Side-chain replacements in a nanobody against a cell wall-binding repeat protein

The target is a cell wall-binding repeat protein from Bacillota, or possibly one domain of it: MVDYLFNSSGEWICFKVNKFIWDKNGKLIGWLPWGDNEVVTMKGDYLGTIVDKDRIYYFTNHPYRGYPGYPGYPGYPGYPGYPGFAGYKPLPSGAKDIVIKK

The starting binder is a 119-residue nanobody (VHH): QVQLVESGGGLVQAGGSLRLSCAASGITFRINAVGWYRQAPGKERELVAGIDFKKDETYYADSVKGRFTISRDNAKNTVYLQMNSLKPEDTAVYYCAAFLGSSSPSEYWGQGTQVTVSS

Computed backbone of the complex, before any changes:
């Protein structure tokens, strides 16, 4: 099952399959190591938090939680198809949109 | 596969209007959506307006709602951005992007057109 993730403008920026986060080009960019909505990069740095089911934002006041280990490469799940625009939602307090390079 | 050409940019006084055009060529039947983006110096590119061809829906950034209108002319393979009540903060390079459903590459970008709004 693919979960599409959008920024505050409603722009599609990445997708989740199981606990792994992929950019639109199929690069593995992060994962959810703690069974909650916090996403880290593959090196363990905070990337963002999933909120409202389908939005991902960078919260500037996030707690440090230590290095969660490397989860291994799960294999690319395939291009999931373009999901359309999700519509605007205001950013929560203390959040900003994340930038995924490329 | 898909080529996009923006036009219609220029210099306009605050309160004025411009209409941007995004003409698509190539395998245009595979385009599922088009978005207009803008980038001001020193800022990240941001989505301004989008049109989803499959859902037949339009989307707008909060900063442009009520002032900008995105539309399409399928006969001409062209998407427009009508920009009214322009403000100096609308000054940017405007880009259109086309999003394809299942193809790789899945998105194509135009070269951009400059919009400058003088006070």
């Amino acid at each position: 099952m693919v979960d599409y993730l959008f920024n505050s403008s409603g722009e599609w920026i990445c997708f989740k399959v199981n606990k792994f986060i992929w950019d639109k080009n199929g690069k593995l960019i992060g994962w959810l190591p703690w069974g909650d909505n916090e996403v880290v990069t593959m090196k363990g740095d905070y990337l963002g938090t999933i909120v409202d089911k389908d939005r991902i934002y960078y919260f500037t006041n996030h707690p440090y939680r230590g290095y969660p280990g490397y989860p291994g490469y799960p294999g690319y799940p395939g291009y999931p198809g373009y999901p359309g625009f999700a519509g605007y939602k205001p950013l929560p307090s203390g959040a900003k949109d994340i930038v995924i390079k490329k | 596969q898909v080529q996009l050409v923006e036009s219609g940019g220029g210099l306009v006084q605050a309160g004025g209007s411009l209409r941007l055009s995004c003409a698509a060529s190539g395998i245009t039947f595979r385009i599922n959506a088009v978005g207009w983006y803008r980038q001001a110096p020193g800022k990240e590119r941001e989505l301004v307006a989008g049109i989803d061809f499959k859902k037949d829906e339009t989307y707008y950034a909060d900063s442009v709602k009520g002032r900008f209108t995105i539309s399409r002319d399928n006969a001409k393979n062209t998407v427009y951005l009508q920009m009214n009540s322009l403000k100096p903060e609308d000054t940017a390079v405007y880009y259109c992007a086309a999003f394809l459903g299942s193809s790789s590459p899945s998105e194509y970008w135009g070269q951009g057109t400059q919009v400058t709004v003088s006070s």

The site is made of target loops, chiefly the stretch from Y79 to Y88, which is rich in aromatic rings, glycine and proline. Among the nanobody's binding loops (CDRs), A33 and F99 rest against target Y82, while F99 and Y59 meet target F85. Binder S106 lies against target Y79, and binder E107 forms a salt bridge with target K24. The framework takes part too, with L47 covering target S9, E11 and F85.

Residues are numbered sequentially along each chain, without an antibody numbering scheme. All structures and effects on binding described here are computed predictions, and none has been measured at the bench. Each variant is built on and compared with the template, the best design so far.

D52I, in CDR2, gives a predicted loss. The aspartate only grazes target G84 and F85, yet with isoleucine the binder cannot be placed reliably. A branched, nonpolar side chain may be a poor neighbor for this stretch of target backbone.

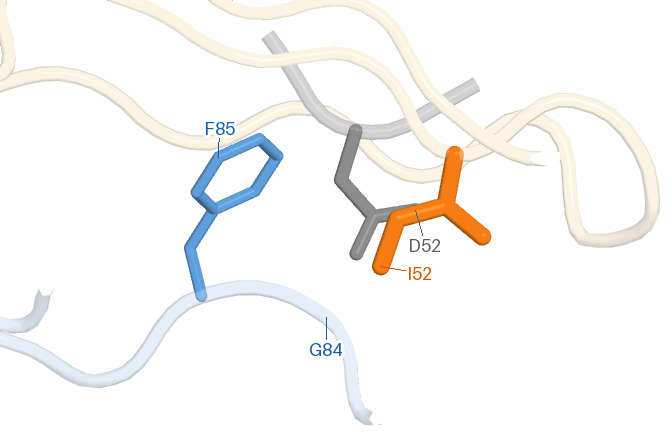
D52I is shown by target G84 and F85, with the old side chain gray, the new one orange and target residues blue. Each close-up shows one of several predicted models, with close polar atoms joined by dashes; the text goes by what most predictions agree on, which may be fewer bonds.

With G35L, in CDR1, computed binding goes down sharply. The glycine just reaches target F85, and the leucine variant has no dependable bound arrangement. Since glycine lacks a side chain, its value here may be the room it leaves for the target's ring.

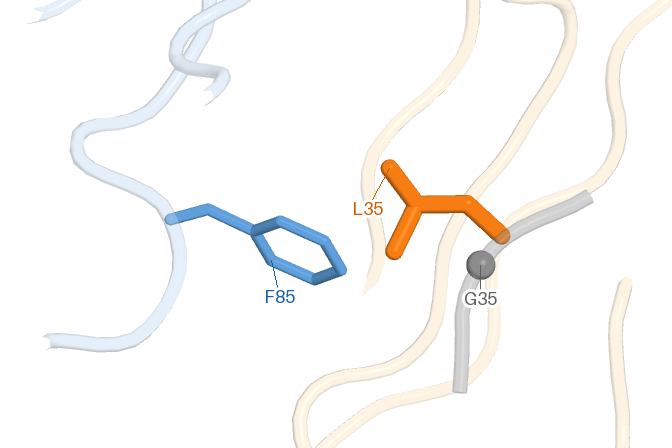
G35L is shown beside target F85.

S103R, in CDR3, scores above the starting design and becomes the template. Serine and arginine both merely brush target Y79, but their neighbors change. Binder P105 takes over from S106 in packing against Y79, and binder G101 loses its backbone hydrogen bond to target Y82. The benefit may therefore come from a shift in how the loop sits.

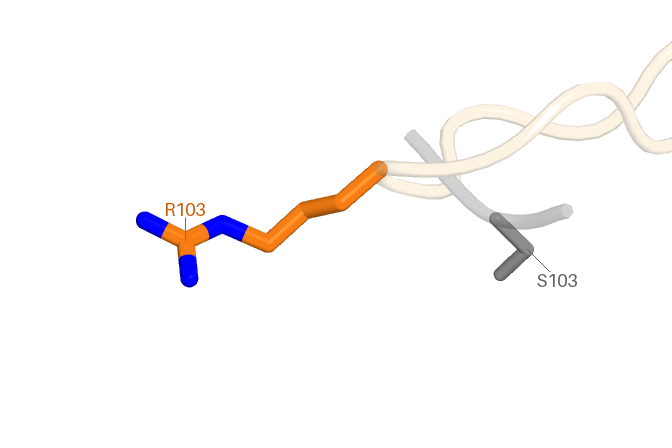
S103R is shown with the old binder laid onto the new pose and no target residue close enough to draw.

F99T, in CDR3, is predicted to destabilize the complex greatly. The phenylalanine lies against target Y82 and F85, whereas threonine yields no convincing model of the complex. A short, branched side chain probably cannot replace a flat ring among these aromatic partners.

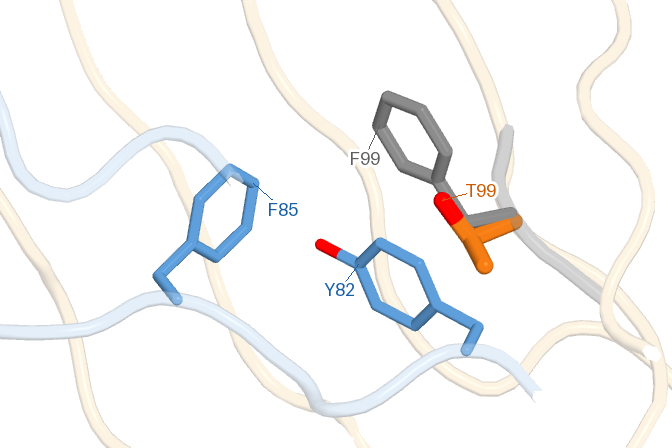
F99T is overlaid on the template's pose, with target Y82 and F85.

The CDR2 replacement G50I scores far below the template. Like G35, this glycine sits at the edge of target F85, and replacing it leaves the binder's position uncertain. The ring of F85 seems to need clearance at both places.

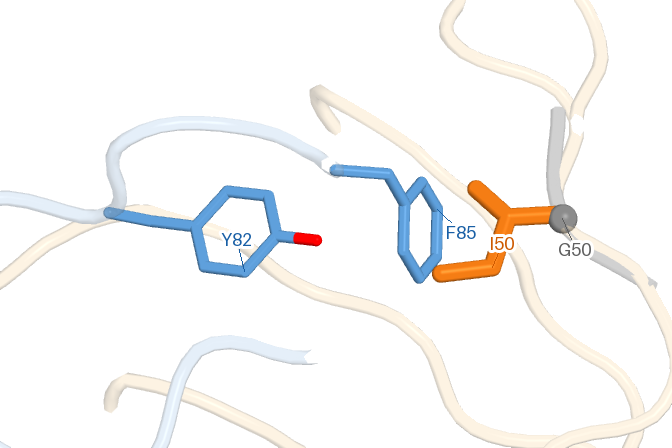
G50I is overlaid on the template's pose, near target Y82 and F85.

S106G, in CDR3, brings a large predicted loss. In this template the serine only skims target Y79, so direct contact hardly explains why the variant lacks a reliable fit. Glycine allows more backbone freedom and may loosen the loop.

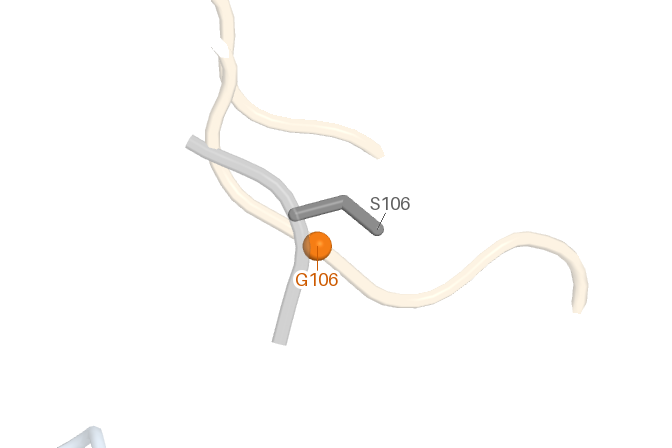
S106G is shown with no target residue near enough to draw.

The pair F99H/S106G is expected to make a much weaker binder. The template's F99 packs against target Y82 and F85 and its S106 skims Y79, but the variant's contacts cannot be assigned with confidence. Because S106G does similar harm alone, this says little about histidine.

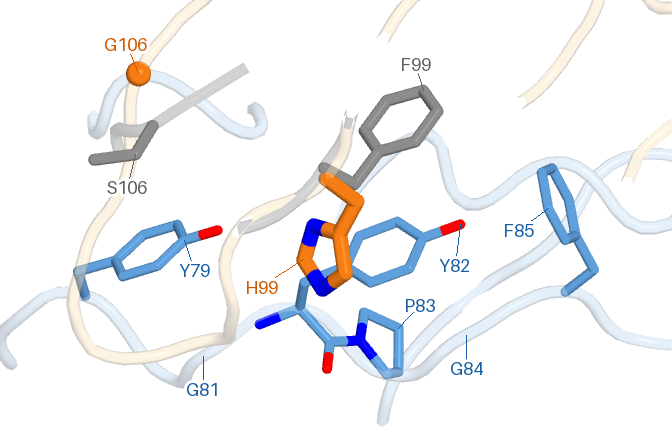
F99H/S106G is overlaid on the template's pose, with target residues including Y79, Y82 and F85.

Computed binding goes down with S104A/P105R, in CDR3. Position 104 still brushes target Y79, and arginine packs against that ring as proline does. The contacts offer no explanation, though losing proline's backbone restraint is one possibility.

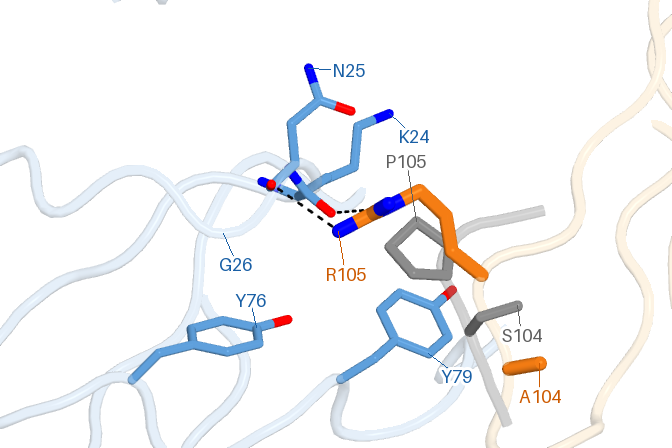
S104A/P105R is shown with target K24, N25, G26, Y76 and Y79.

G35E/S104Y scores far below the template. The original residues lightly touch target F85 and Y79, respectively, and the variant has no trustworthy placement. Crowding of F85 by glutamate would agree with the G35L result, but the bulky tyrosine may contribute too.

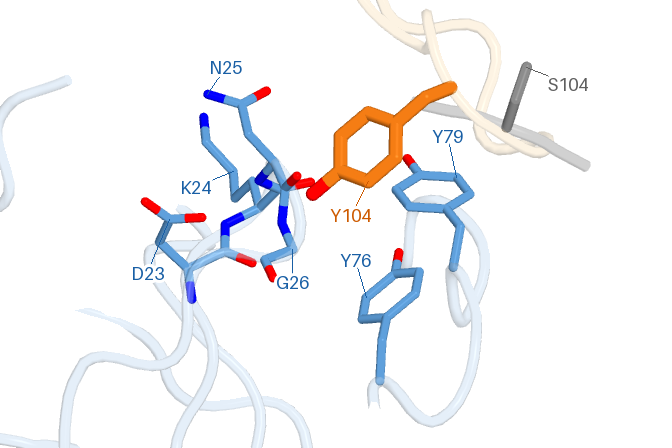
S104Y is overlaid on the template's pose, with target residues including K24, Y76 and Y79.

F99I/S102H, in CDR3, is predicted to destabilize the complex severely. In the template, F99 meets target Y82 and F85, and S102 grazes target Y79 and G81. No clear binding arrangement emerges for the variant. Hydrophobicity alone may be insufficient at position 99, although the effect of S102H cannot be separated out.

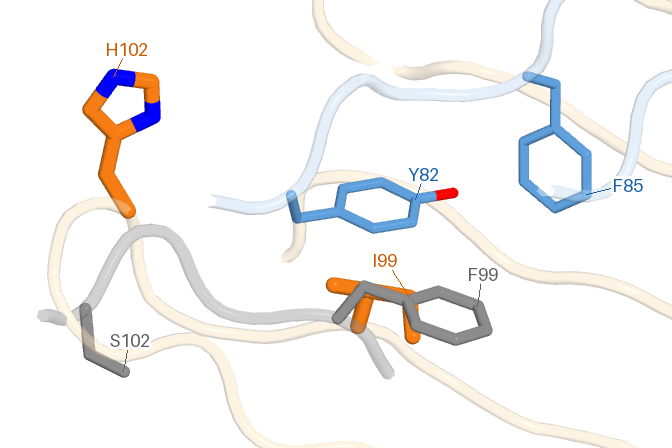
F99I/S102H is shown with target Y82 and F85.

The CDR3 variant L100F is expected to be a weaker binder. Leucine has a glancing contact with target Y82, and phenylalanine reaches Y79 as well without settling against either. The extra ring apparently finds no useful packing, though the cause of the loss is unclear.

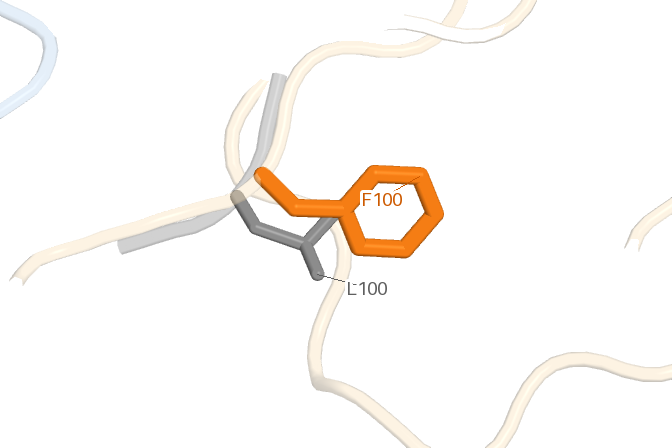
L100F is shown with no target residue within drawing distance.

I51L/Y59L, in CDR2, produces a predicted loss. Position 51 stays at the margin of target F85. Binder Y59 hydrogen-bonds to the backbone of F85 and lies along target F85, A86 and G87, while leucine gives up both that bond and the A86 contact. This plausibly outweighs a new hydrogen bond from binder Y37 to target E11, but I51L may also play a part.

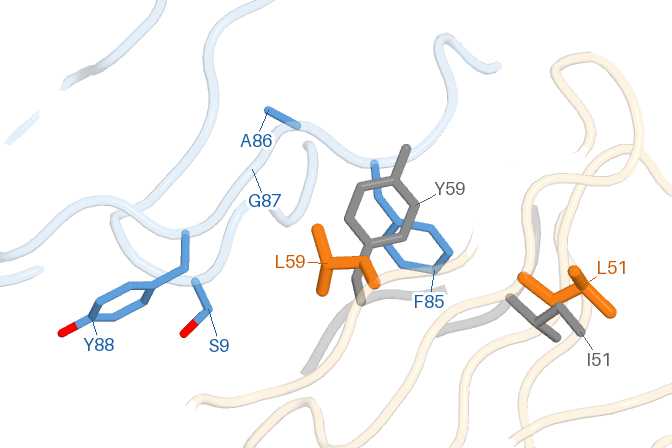
I51L/Y59L is shown with target S9, F85, A86, G87 and Y88.

With F99H/G101D, in CDR3, computed binding goes up, and both replacements join S103R in the template. Histidine keeps the packing against target Y82 but not against F85, and position 101 has no lasting target contact before or after. Set beside the threonine and isoleucine variants, this suggests that a flat ring facing Y82 is what position 99 needs. The contacts do not explain the gain itself, and neither replacement can be credited alone.

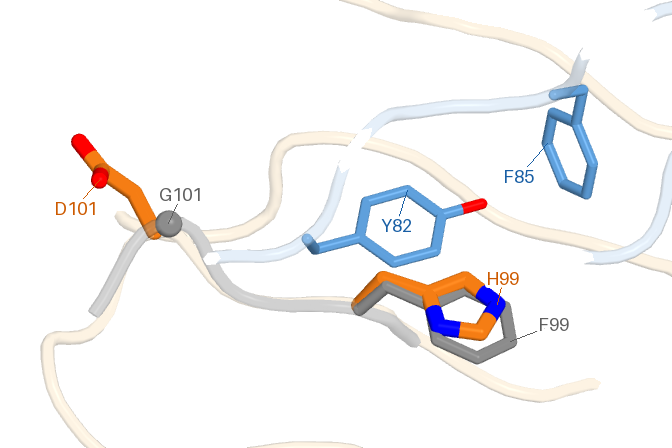
F99H/G101D is shown with target Y82 and F85.

Y59M/S104D causes a large predicted loss. In the current template, Y59 packs against target F85 and G87, and methionine retains only F85. Position 104 remains marginal to target Y79. A flexible chain may cover this surface less well than a broad ring, though the added negative charge could also matter.

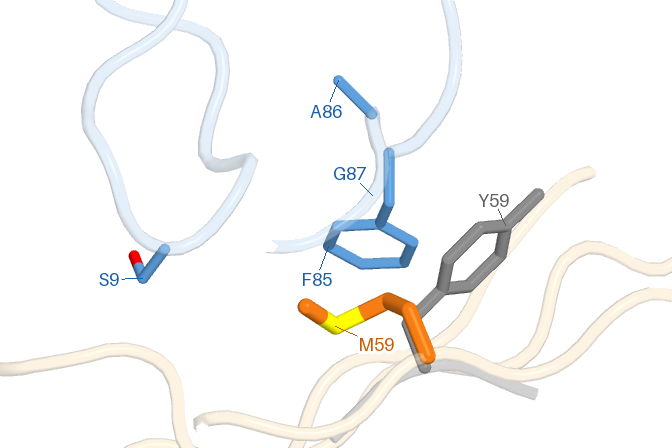
Y59M is shown with target S9, F85, A86 and G87.

A33G/G50R is expected to be a far weaker binder. In CDR1, A33 nestles against target Y82 and F85, while G50 borders F85, and the variant cannot be positioned with confidence. One replacement removes a packed methyl group and the other adds bulk and charge where space seems tight, so either could be responsible.

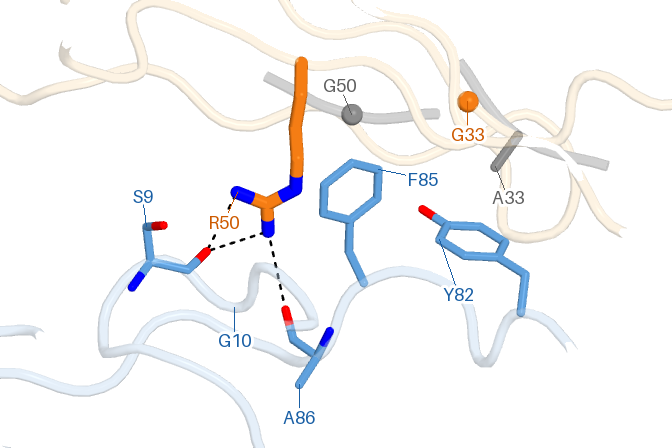
A33G/G50R is shown with target S9, G10, Y82, F85 and A86.

S104G/S106G scores below the template. Both positions keep their faint contact with target Y79, while binder R45, in the framework, comes close to target K102. Repulsion between those positive charges could contribute, as could a floppier CDR3.

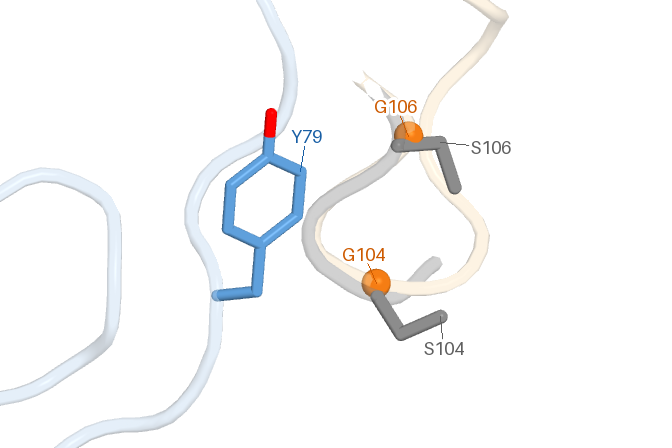
S104G/S106G is shown beside target Y79.

N32R/E57K is predicted to stabilize the complex and is carried forward. In CDR1, N32 has no persistent target contact, whereas arginine packs against target Y82 and hydrogen-bonds to its backbone. Arginine suits this double role because its long side chain can lie along a ring and donate a hydrogen bond at its tip. Position 57, in CDR2, has no steady partner either way, and binder Y59 regains its hydrogen bond to the backbone of target F85. The new contacts offer a plausible reason for the gain, but neither replacement is tested alone.

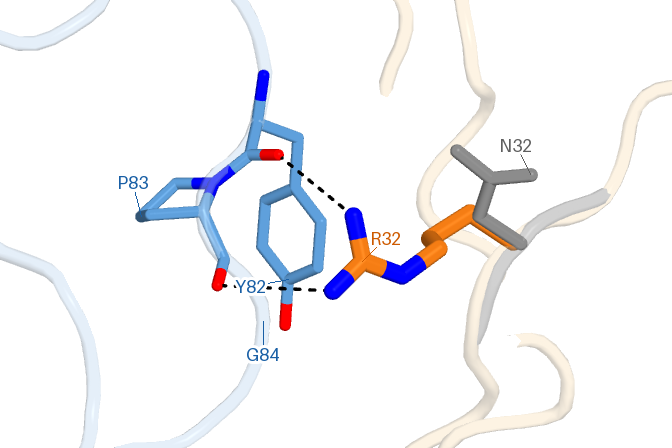
N32R is shown with target Y82, P83 and G84.

The best design overall is N32R/E57K/F99H/G101D/S103R, which scores far above the start and has a confidently predicted interface: QVQLVESGGGLVQAGGSLRLSCAASGITFRIRAVGWYRQAPGKERELVAGIDFKKDKTYYADSVKGRFTISRDNAKNTVYLQMNSLKPEDTAVYYCAAHLDSRSPSEYWGQGTQVTVSS

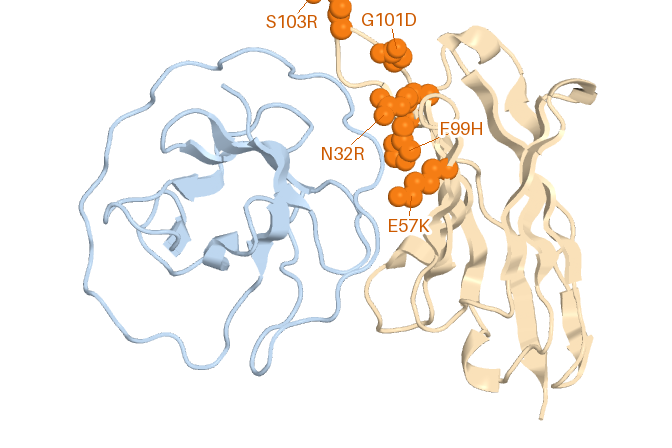
The whole final complex is shown with the target pale blue, the binder pale orange and the side chains that differ from the start as orange spheres.

The predictions favor a binder that fits around target Y79, Y82 and F85 and hydrogen-bonds to the nearby backbone. For target Y82, that means a flat ring at binder position 99, a small alanine at 33 and an arginine at 32 that reaches both ring and backbone. For target F85 through G87, it means tyrosine at 59, with glycines at 35 and 50 apparently leaving room for F85. Target Y79 is met by P105, in a loop that fares better with arginine at 103. Around this core, binder L47, E44 and D62 add framework packing, and binder R45 and E107 form salt bridges with target E11 and K24, respectively.

The predictions disfavor bulk at binder positions 35 and 50, isoleucine in place of D52, phenylalanine at 100 and glycine at 106. Variants lacking a ring at 59 or 99, or the proline at 105, also show predicted losses, although most of that evidence comes from paired replacements.